Designing an antibody against ketosteroid isomerase

The target, ketosteroid isomerase from Actinomycetes: MDSSTTLAVAGKYADAVAAKDFGAVAALFTEDVVWHQPGDHRLAGAHVGGDAVARMLGAQLAATNGTLEITPTGPTMVNGALFTIPVHFSARRDGAEMAMAGVDVFRVENDRIAEVWLFSADQEAENAFWDAN

The starting antibody Fv, with heavy (HC) and light (LC) chains each numbered sequentially: VH: EVQLVQSGAEVKKPGSSVKVSCKASGYTVRLSGLHWVRQAPGQSLEWIGYIFAGFYLADYNQKFKNRATLTVDNPTNTAYMELSSLRSEDTAFYYCVNTHSLELYWGQGTLVTVSS VL: DIQLTQSPSTLSASVGDRVTITCRASESRSDFGKNQVTWFQQKPGKAPKLLMYANDKRASGVPSRFSGSGSGTEFTLTISSLQPDDFATYYCQQNLGFRFSFGQGTKVEVK

Predicted structure:
Amino acid sequence: MDSSTTLAVAGKYADAVAAKDFGAVAALFTEDVVWHQPGDHRLAGAHVGGDAVARMLGAQLAATNGTLEITPTGPTMVNGALFTIPVHFSARRDGAEMAMAGVDVFRVENDRIAEVWLFSADQEAENAFWDAN
Amino acid sequence: EVQLVQSGAEVKKPGSSVKVSCKASGYTVRLSGLHWVRQAPGQSLEWIGYIFAGFYLADYNQKFKNRATLTVDNPTNTAYMELSSLRSEDTAFYYCVNTHSLELYWGQGTLVTVSS
Amino acid sequence: DIQLTQSPSTLSASVGDRVTITCRASESRSDFGKNQVTWFQQKPGKAPKLLMYANDKRASGVPSRFSGSGSGTEFTLTISSLQPDDFATYYCQQNLGFRFSFGQGTKVEVK
Repeated sequence: MDSSTTLAVAGKYADAVAAKDFGAVAALFTEDVVWHQPGDHRLAGAHVGGDAVARMLGAQLAATNGTLEITPTGPTMVNGALFTIPVHFSARRDGAEMAMAGVDVFRVENDRIAEVWLFSADQEAENAFWDAN
Repeated sequence: EVQLVQSGAEVKKPGSSVKVSCKASGYTVRLSGLHWVRQAPGQSLEWIGYIFAGFYLADYNQKFKNRATLTVDNPTNTAYMELSSLRSEDTAFYYCVNTHSLELYWGQGTLVTVSS
Repeated sequence: DIQLTQSPSTLSASVGDRVTITCRASESRSDFGKNQVTWFQQKPGKAPKLLMYANDKRASGVPSRFSGSGSGTEFTLTISSLQPDDFATYYCQQNLGFRFSFGQGTKVEVK
């Protein structure tokens, strides 16, 4: 996989996120996508396959009532089939809120996103956020 | 182009249910948020709920939570709104509304009349 | 949920008048984005029609006499020179996440 293909996929991802077009984001995943949600909370861990990822992301959207915001804080960076985006993210749910820096890392396969790793700057705060009532 | 075509007008008795369809073309309905909105004659717009089937999401205005059910049939690219325990106050035009980025596309509306 | 309040509720105007409609949101969502308001035009017996989105962007086919502005909790729709086709009811709309809120509407009617 050369960097030009990886950069093209990263551009589609960034555009979809900026537009809050979650359907376009989901369309970028392979059927066997793996999503690594960081931490030790009820949504943490590896989610394997497009259905499992959709259910996990749907649970995040439902819990935050659509208040989840993700904003790039620096340039997209590419290494072979991998791309990374430094971000700031925030969300609210009933009785809780979080806001912190993070890094999103993606592996591209066949012009689609095959694997995702999220990193959170304050993992204890994120754990508490997702496990709040 | 995005189009939403709804089922025809219905006349219902109090206590019954209605199921309004909304067939989408120009996009895949499960990959986008679809809202349902109603407008009683001479009244303002009232949000019923939304469904984003691709993420297993549905949520409702509290007023309708126990009576409304939103579903999507993927093979036919059609969304449905079912409202149970109908009352005369439910007489209204019912609209499906697609969200695509920041633009909203409306179905033509379905008049549901509830009378004895 | 965001509460949207429009003013005025009814507006009497003549062809050629400048018309301004205000939409006030109960809270602002500007932390990492902008509050964005959508405007719809509705004529009797018709579905609402998209007029403006993202505060100040005209939908396809909307004449340039329509403009929108605002930020935070205050948004306006302006018709610079009212035409006969513009007598209608106007609604503002906003999301909190996926939940819609609508203003109560502003009826623009002939004076």

Every structure and outcome here is a model prediction, not an experimental result.

The first design is LC Phe32→Thr + LC Gly97→Tyr, and it is predicted to perform worse than the running best, the starting antibody. LC Tyr97 lies against the target's Asn65, Gly66 and Thr67, a loop the glycine only grazed. But LC Phe32 rested on the target's His88, and the smaller threonine just brushes target Glu69. Either replacement could be responsible, and neither is kept.

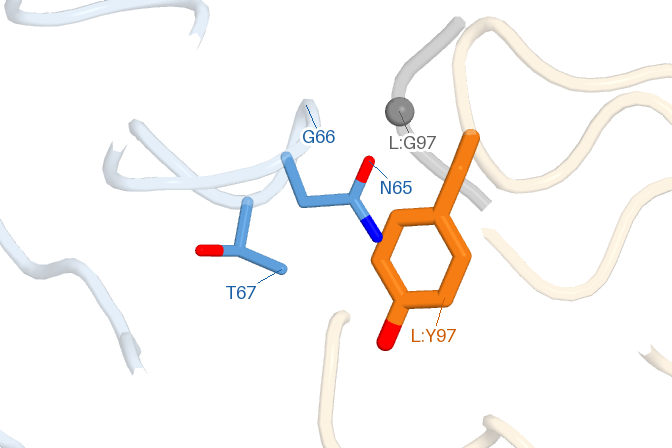
LC Gly97→Tyr beside target Asn65, Gly66 and Thr67, with old side chains gray, new ones orange and target residues blue. Only one of the repeated predictions is pictured each time, with dashes for its possible hydrogen bonds; a bond that most other predictions lack is treated as absent in the text.

Think of HC Phe55→Asp + HC Tyr56→Trp as a large downgrade to predicted binding. The variant has no reliable placement on the target. In the heavy chain's second binding loop, CDR-H2, Phe55 covered a mostly nonpolar helical patch of target Phe22, Ala26, Ala54, Leu57 and Gly58, while HC Tyr56 hydrogen-bonded to target Asp51. Burying a charge on that patch is probably costly, though the tryptophan may contribute too.

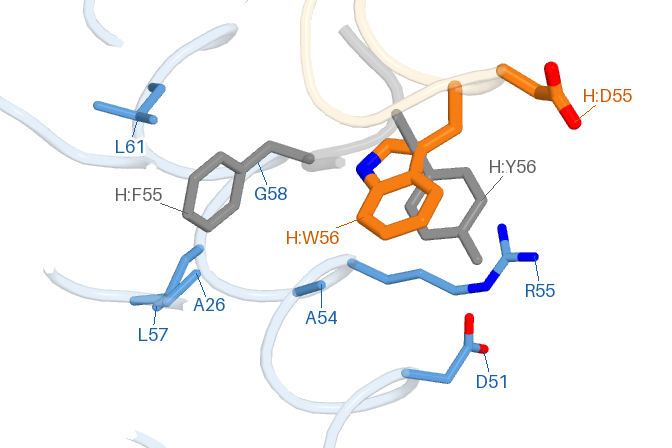
HC Phe55→Asp + HC Tyr56→Trp laid onto the earlier pose, near target Ala26, Asp51, Ala54, Arg55 and Leu57.

With HC Phe55→Tyr alone, the target is expected to find the antibody a tighter partner. The ring covers the same patch, and its new hydroxyl hydrogen-bonds to the backbone of target Phe22. Adding a polar anchor without giving up packing likely explains the gain. This becomes the running best.

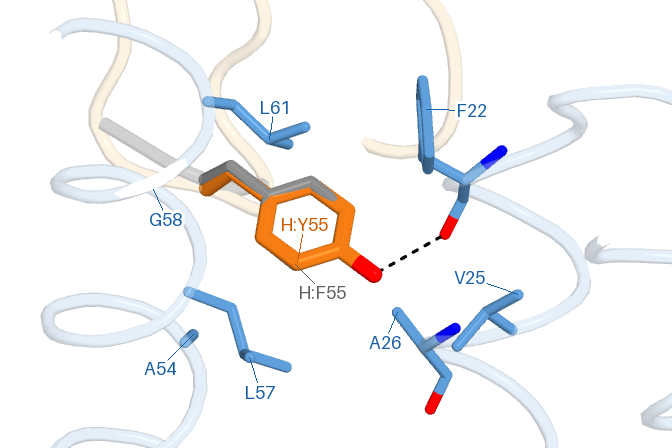
HC Phe55→Tyr among target Phe22, Ala26, Ala54, Leu57 and Gly58.

Carrying HC Tyr55→Gln + LC Arg29→Trp, the antibody is modelled to bind far less readily, and its position on the target becomes uncertain. LC Arg29 had no stable contact to lose, whereas HC Tyr55 supplied both packing and a hydrogen bond. Glutamine can form hydrogen bonds but lacks a broad, flat face, making it the likelier cause.

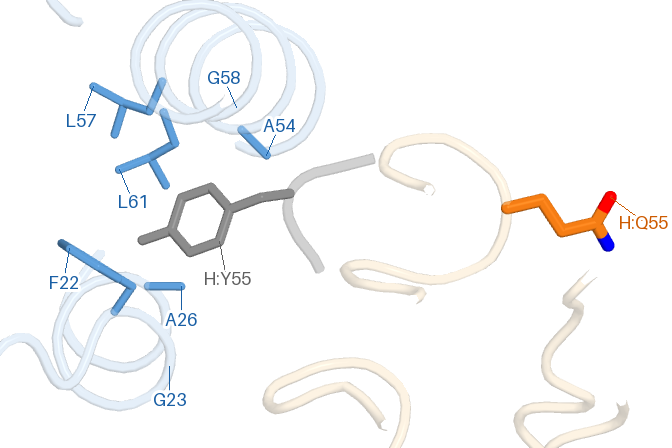
HC Tyr55→Gln laid onto the earlier pose, near target Phe22, Ala26, Ala54 and Leu57.

The computed change in binding for HC Leu31→Asp + HC Tyr55→Phe + LC Asp31→Glu + LC Phe32→Ser is a large decrease. HC Phe55 still packs but cannot bond to the target's Phe22 backbone, and HC Asp31 only skims target Gly23. LC Glu31 reaches target Arg92 but sits near the like-charged target Glu97. LC Ser32 loses the backbone hydrogen bond that phenylalanine made to target Lys20 in the running best, and LC Phe98 leaves target Phe22. Several losses may be adding up.

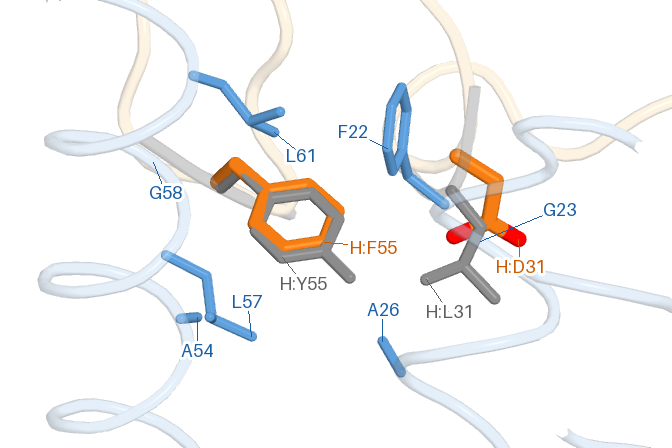
HC Tyr55→Phe + HC Leu31→Asp near target Phe22, Gly23, Ala26 and Leu57.

The HC Tyr55→Asp + LC Phe98→His form is predicted to perform far worse than the running best, with no dependable pose. LC Phe98, in CDR-L3, lay on target Phe22 and Leu61, so both replacements put a more polar group where a ring met greasy surface. Their effects cannot be separated.

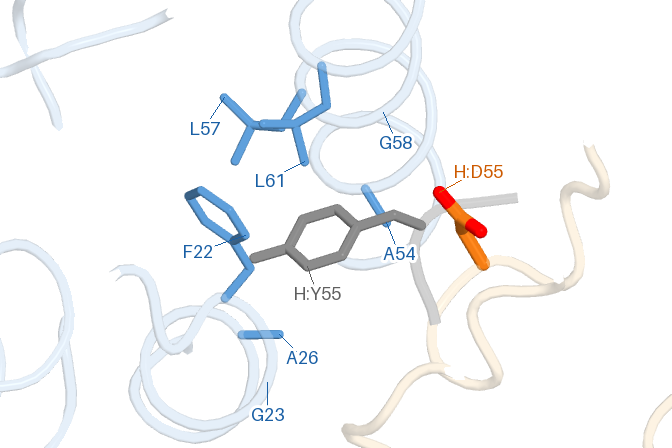
HC Tyr55→Asp laid onto the earlier pose, near target Phe22, Ala26, Leu57 and Leu61.

HC Tyr55→Asn + LC Asp31→Ala amounts to a steep downgrade in modelled binding, and the complex cannot be placed with confidence. LC Asp31 had no lasting hold on the target, which points toward HC position 55. Asparagine is uncharged, so the trouble there probably goes beyond charge: a short, polar side chain cannot cover the patch.

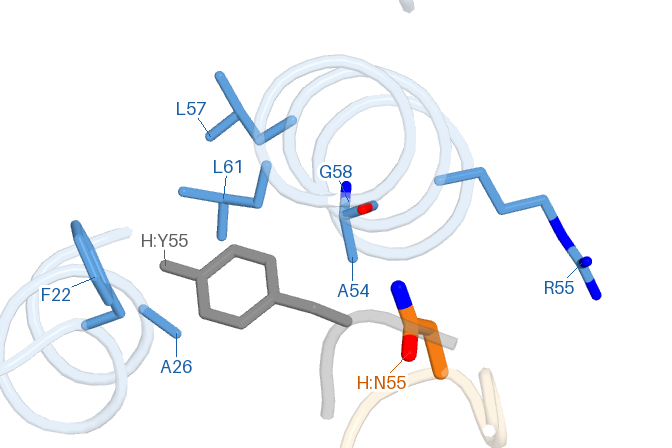
HC Tyr55→Asn laid onto the earlier pose, near target Phe22, Ala54, Leu57 and Gly58.

Build in HC Gly54→Val + LC Gln36→Phe, and the target gets what is predicted to be a tighter partner. The glycine scarcely reached target Ala54, while valine sets a small hydrophobic group on target Ala26. LC position 36 makes no steady contact before or after. HC Phe52 gains target Gly23 and LC Phe98 trades target Phe22 for Asn65, while HC Leu57 slips off target Ala62. The valine offers the more visible explanation, but it is not tested alone. Both replacements are carried forward.

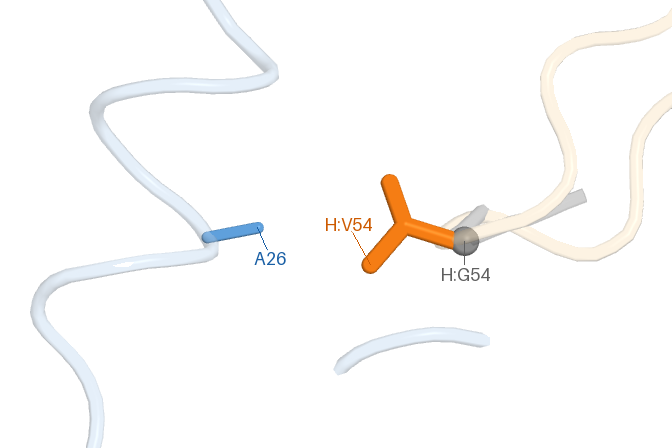
HC Gly54→Val beside target Ala26.

Given HC Tyr55→Leu, the antibody is expected to bind much less readily. Leucine only grazes the patch that tyrosine covered, and the hydrogen bond to target Phe22 disappears. HC Phe52 also loses that phenylalanine, and LC Phe98 loses target Asn65. This single replacement suggests that hydrophobicity is not enough, and that the site wants the reach and shape of a ring.

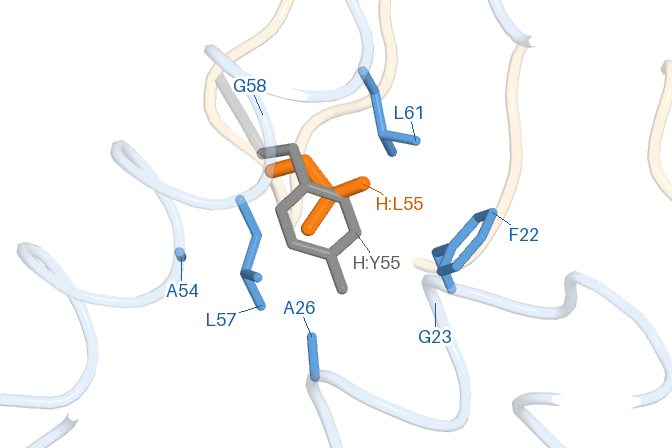
HC Tyr55→Leu among target Phe22, Ala26, Ala54, Leu57 and Leu61.

For HC Tyr55→Asn + LC Leu96→Arg, the prediction is a sharp decrease in binding. No trustworthy pose emerges. LC Leu96 had only a faint contact with target Asn65, so losing the HC tyrosine again seems the main cost, and little can be said about the arginine.

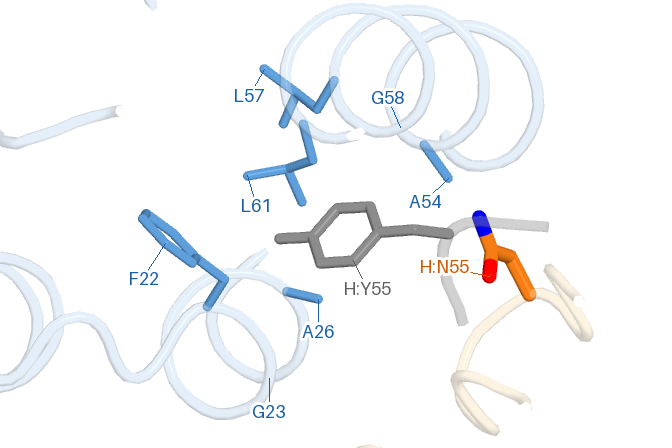
HC Tyr55→Asn laid onto the earlier pose, near target Phe22, Gly23, Ala26 and Leu61.

The design with HC Gly33→Glu + HC Thr99→Arg + LC Asp31→Gly + LC Leu96→Tyr is computed to perform better than the running best. LC Tyr96 reaches much farther than leucine, lying against target Thr67 and Arg92 and hydrogen-bonding to the arginine. LC Asp31 had come to form a salt bridge with that arginine while sitting close to the like-charged target Glu69; glycine removes both attraction and repulsion.

Neither heavy-chain position touches the target steadily, before or after. Elsewhere, HC His100 gains a hydrogen bond to target Asp21, LC Phe32 moves off target Glu69 and onto Ser90 and Ala91, and HC Tyr56 loses target Ala54. The new tyrosine is a plausible contributor, but the credit belongs to the set, which is kept.

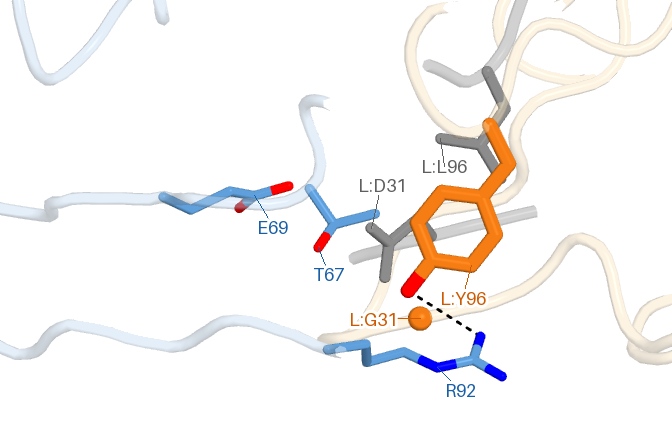
LC Leu96→Tyr + LC Asp31→Gly near target Thr67, Glu69 and Arg92.

Think of LC Phe32→Asn + LC Lys34→Tyr as an upgrade to predicted binding. These CDR-L1 residues change partners. Phenylalanine lay on target Ser90, Ala91 and Arg92, whereas asparagine hydrogen-bonds to the backbone of target Val17 and Ala18 and to target Thr71. Its amide suits backbone groups at the end of a helix, which often have bonding capacity to spare. LC Tyr34 gives up the lysine's salt bridge with target Glu69 and rests on target Ala18.

Around them, HC Leu102 and LC Phe36 settle on target Ala19, and HC Ser101 bonds to target Asp21 through its backbone. The hydrogen bonds from HC His100 to target Asp21 and LC Tyr96 to target Arg92 vanish, as does HC Leu31's contact with target Gly23. The new arrangement apparently outweighs those losses, and it becomes the running best.

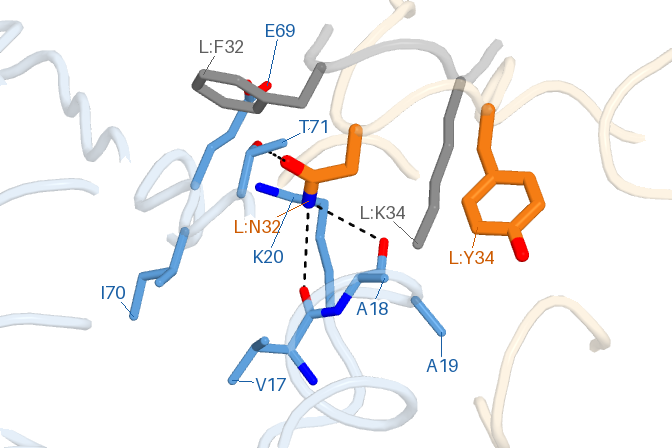
LC Phe32→Asn + LC Lys34→Tyr near target Val17, Ala18, Glu69 and Thr71, with the old binder laid onto the new pose.

With LC Gly31→Ala + LC Phe98→Leu, the target should find an essentially unchanged partner, according to the prediction. Alanine firms up a faint contact with target Glu69. Leucine keeps target Leu61 and Gly66, loses Phe22, and gains packing and a backbone-to-backbone hydrogen bond with Asn65. LC Asn32 loses its bond to target Val17. Gains and losses seem to cancel, and the running best stays.

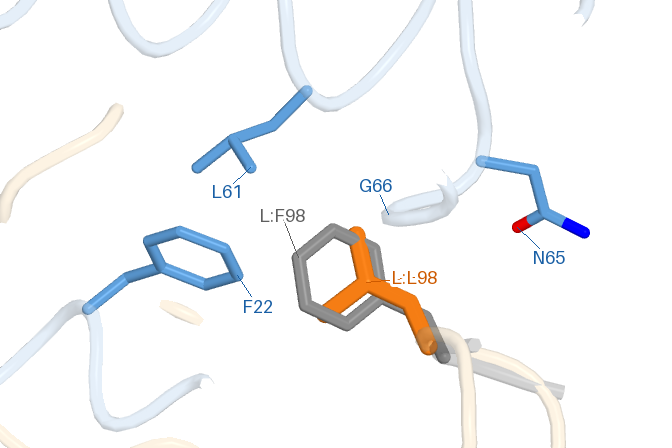
LC Phe98→Leu near target Phe22, Leu61, Asn65 and Gly66.

Bearing LC Asn32→Phe + LC Phe36→Val, the antibody is modelled to bind less readily. Phenylalanine at LC position 32 returns to target Ser90 and Ala91, abandoning the asparagine's hydrogen bonds, and LC Val36 no longer reaches target Ala19 and Lys20. LC Tyr34, HC Ser101 and HC Leu102 lose their holds on target Ala18, Asp21 and Ala19, respectively. These contacts appear to depend on one another, and the pair is dropped.

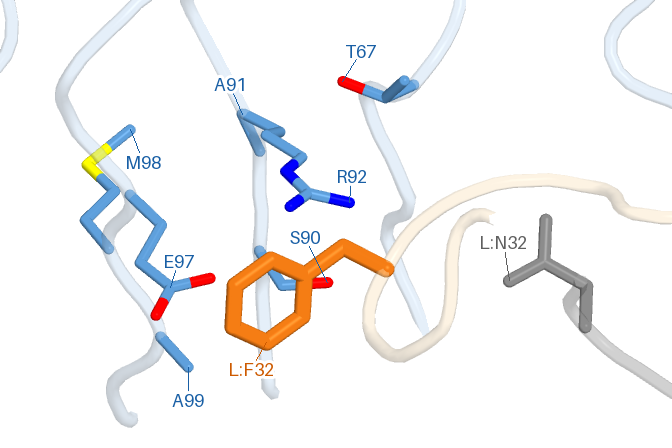
LC Asn32→Phe near target Ser90, Ala91 and Arg92, with the old binder laid onto the new pose.

The predicted change in binding for LC Tyr34→Leu + LC Gly97→Ala is about none. Leucine keeps target Ala18 and adds Ala19, suggesting that a nonpolar surface serves here without a ring. Alanine rests on target Gly66, which glycine only brushed. The running best is unchanged.

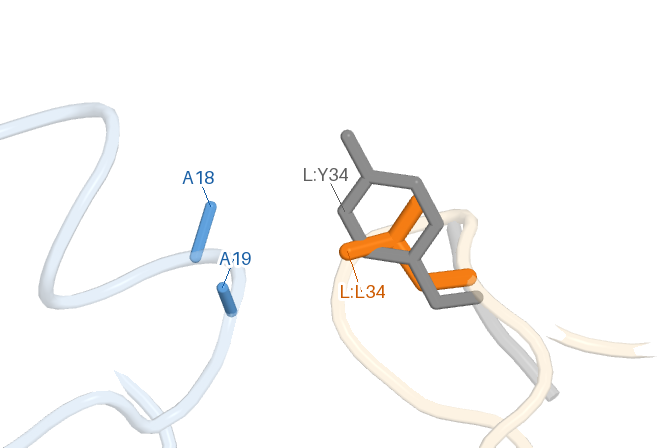
LC Tyr34→Leu beside target Ala18 and Ala19.

The best design overall is the one that introduced LC Asn32 and LC Tyr34, and it is predicted to bind far better than the start, with a confidently modelled interface. It also carries Glu33, Val54, Tyr55 and Arg99 on HC, and Gly31, Phe36 and Tyr96 on LC.

Its sequence: VH: EVQLVQSGAEVKKPGSSVKVSCKASGYTVRLSELHWVRQAPGQSLEWIGYIFAVYYLADYNQKFKNRATLTVDNPTNTAYMELSSLRSEDTAFYYCVNRHSLELYWGQGTLVTVSS VL: DIQLTQSPSTLSASVGDRVTITCRASESRSGNGYNFVTWFQQKPGKAPKLLMYANDKRASGVPSRFSGSGSGTEFTLTISSLQPDDFATYYCQQNYGFRFSFGQGTKVEVK

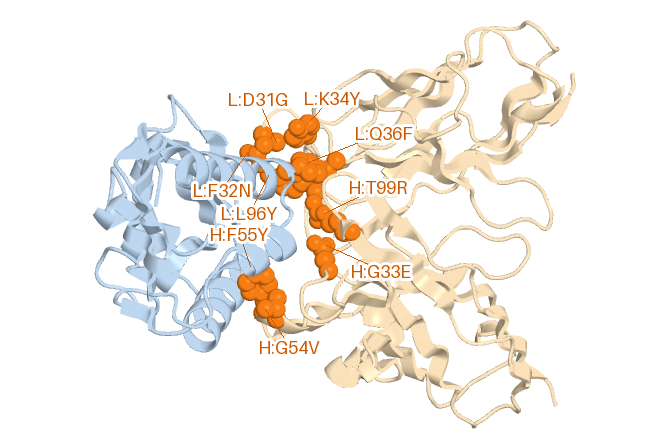
The whole final complex, with the target pale blue, the binder pale orange and side chains that differ from the start as orange spheres.

Above all, the predictions favor tyrosine at HC position 55, covering the target's helical patch and bonding to its Phe22 backbone. Phenylalanine is second best. Around it, the favored design has nonpolar HC Phe52, Val54 and Leu57, with HC Tyr56 bonded to target Asp51.

At the target's Val17 to Asp21 stretch, the predictions favor a hydrogen-bonding asparagine at LC 32 together with a ring at LC 36, tyrosine or leucine at LC 34, and support from HC Ser101 and Leu102. LC Tyr96 ends up against target Lys20 and Thr67, bonded to Glu69. LC 98 takes phenylalanine or leucine against target Leu61, and LC 31 and 97 take glycine or alanine. These light-chain preferences all come from combined replacements, so they are less certain.

The modelled results argue against leucine, aspartate, asparagine or glutamine at HC 55, and against stripping out LC Asn32 and Phe36 together.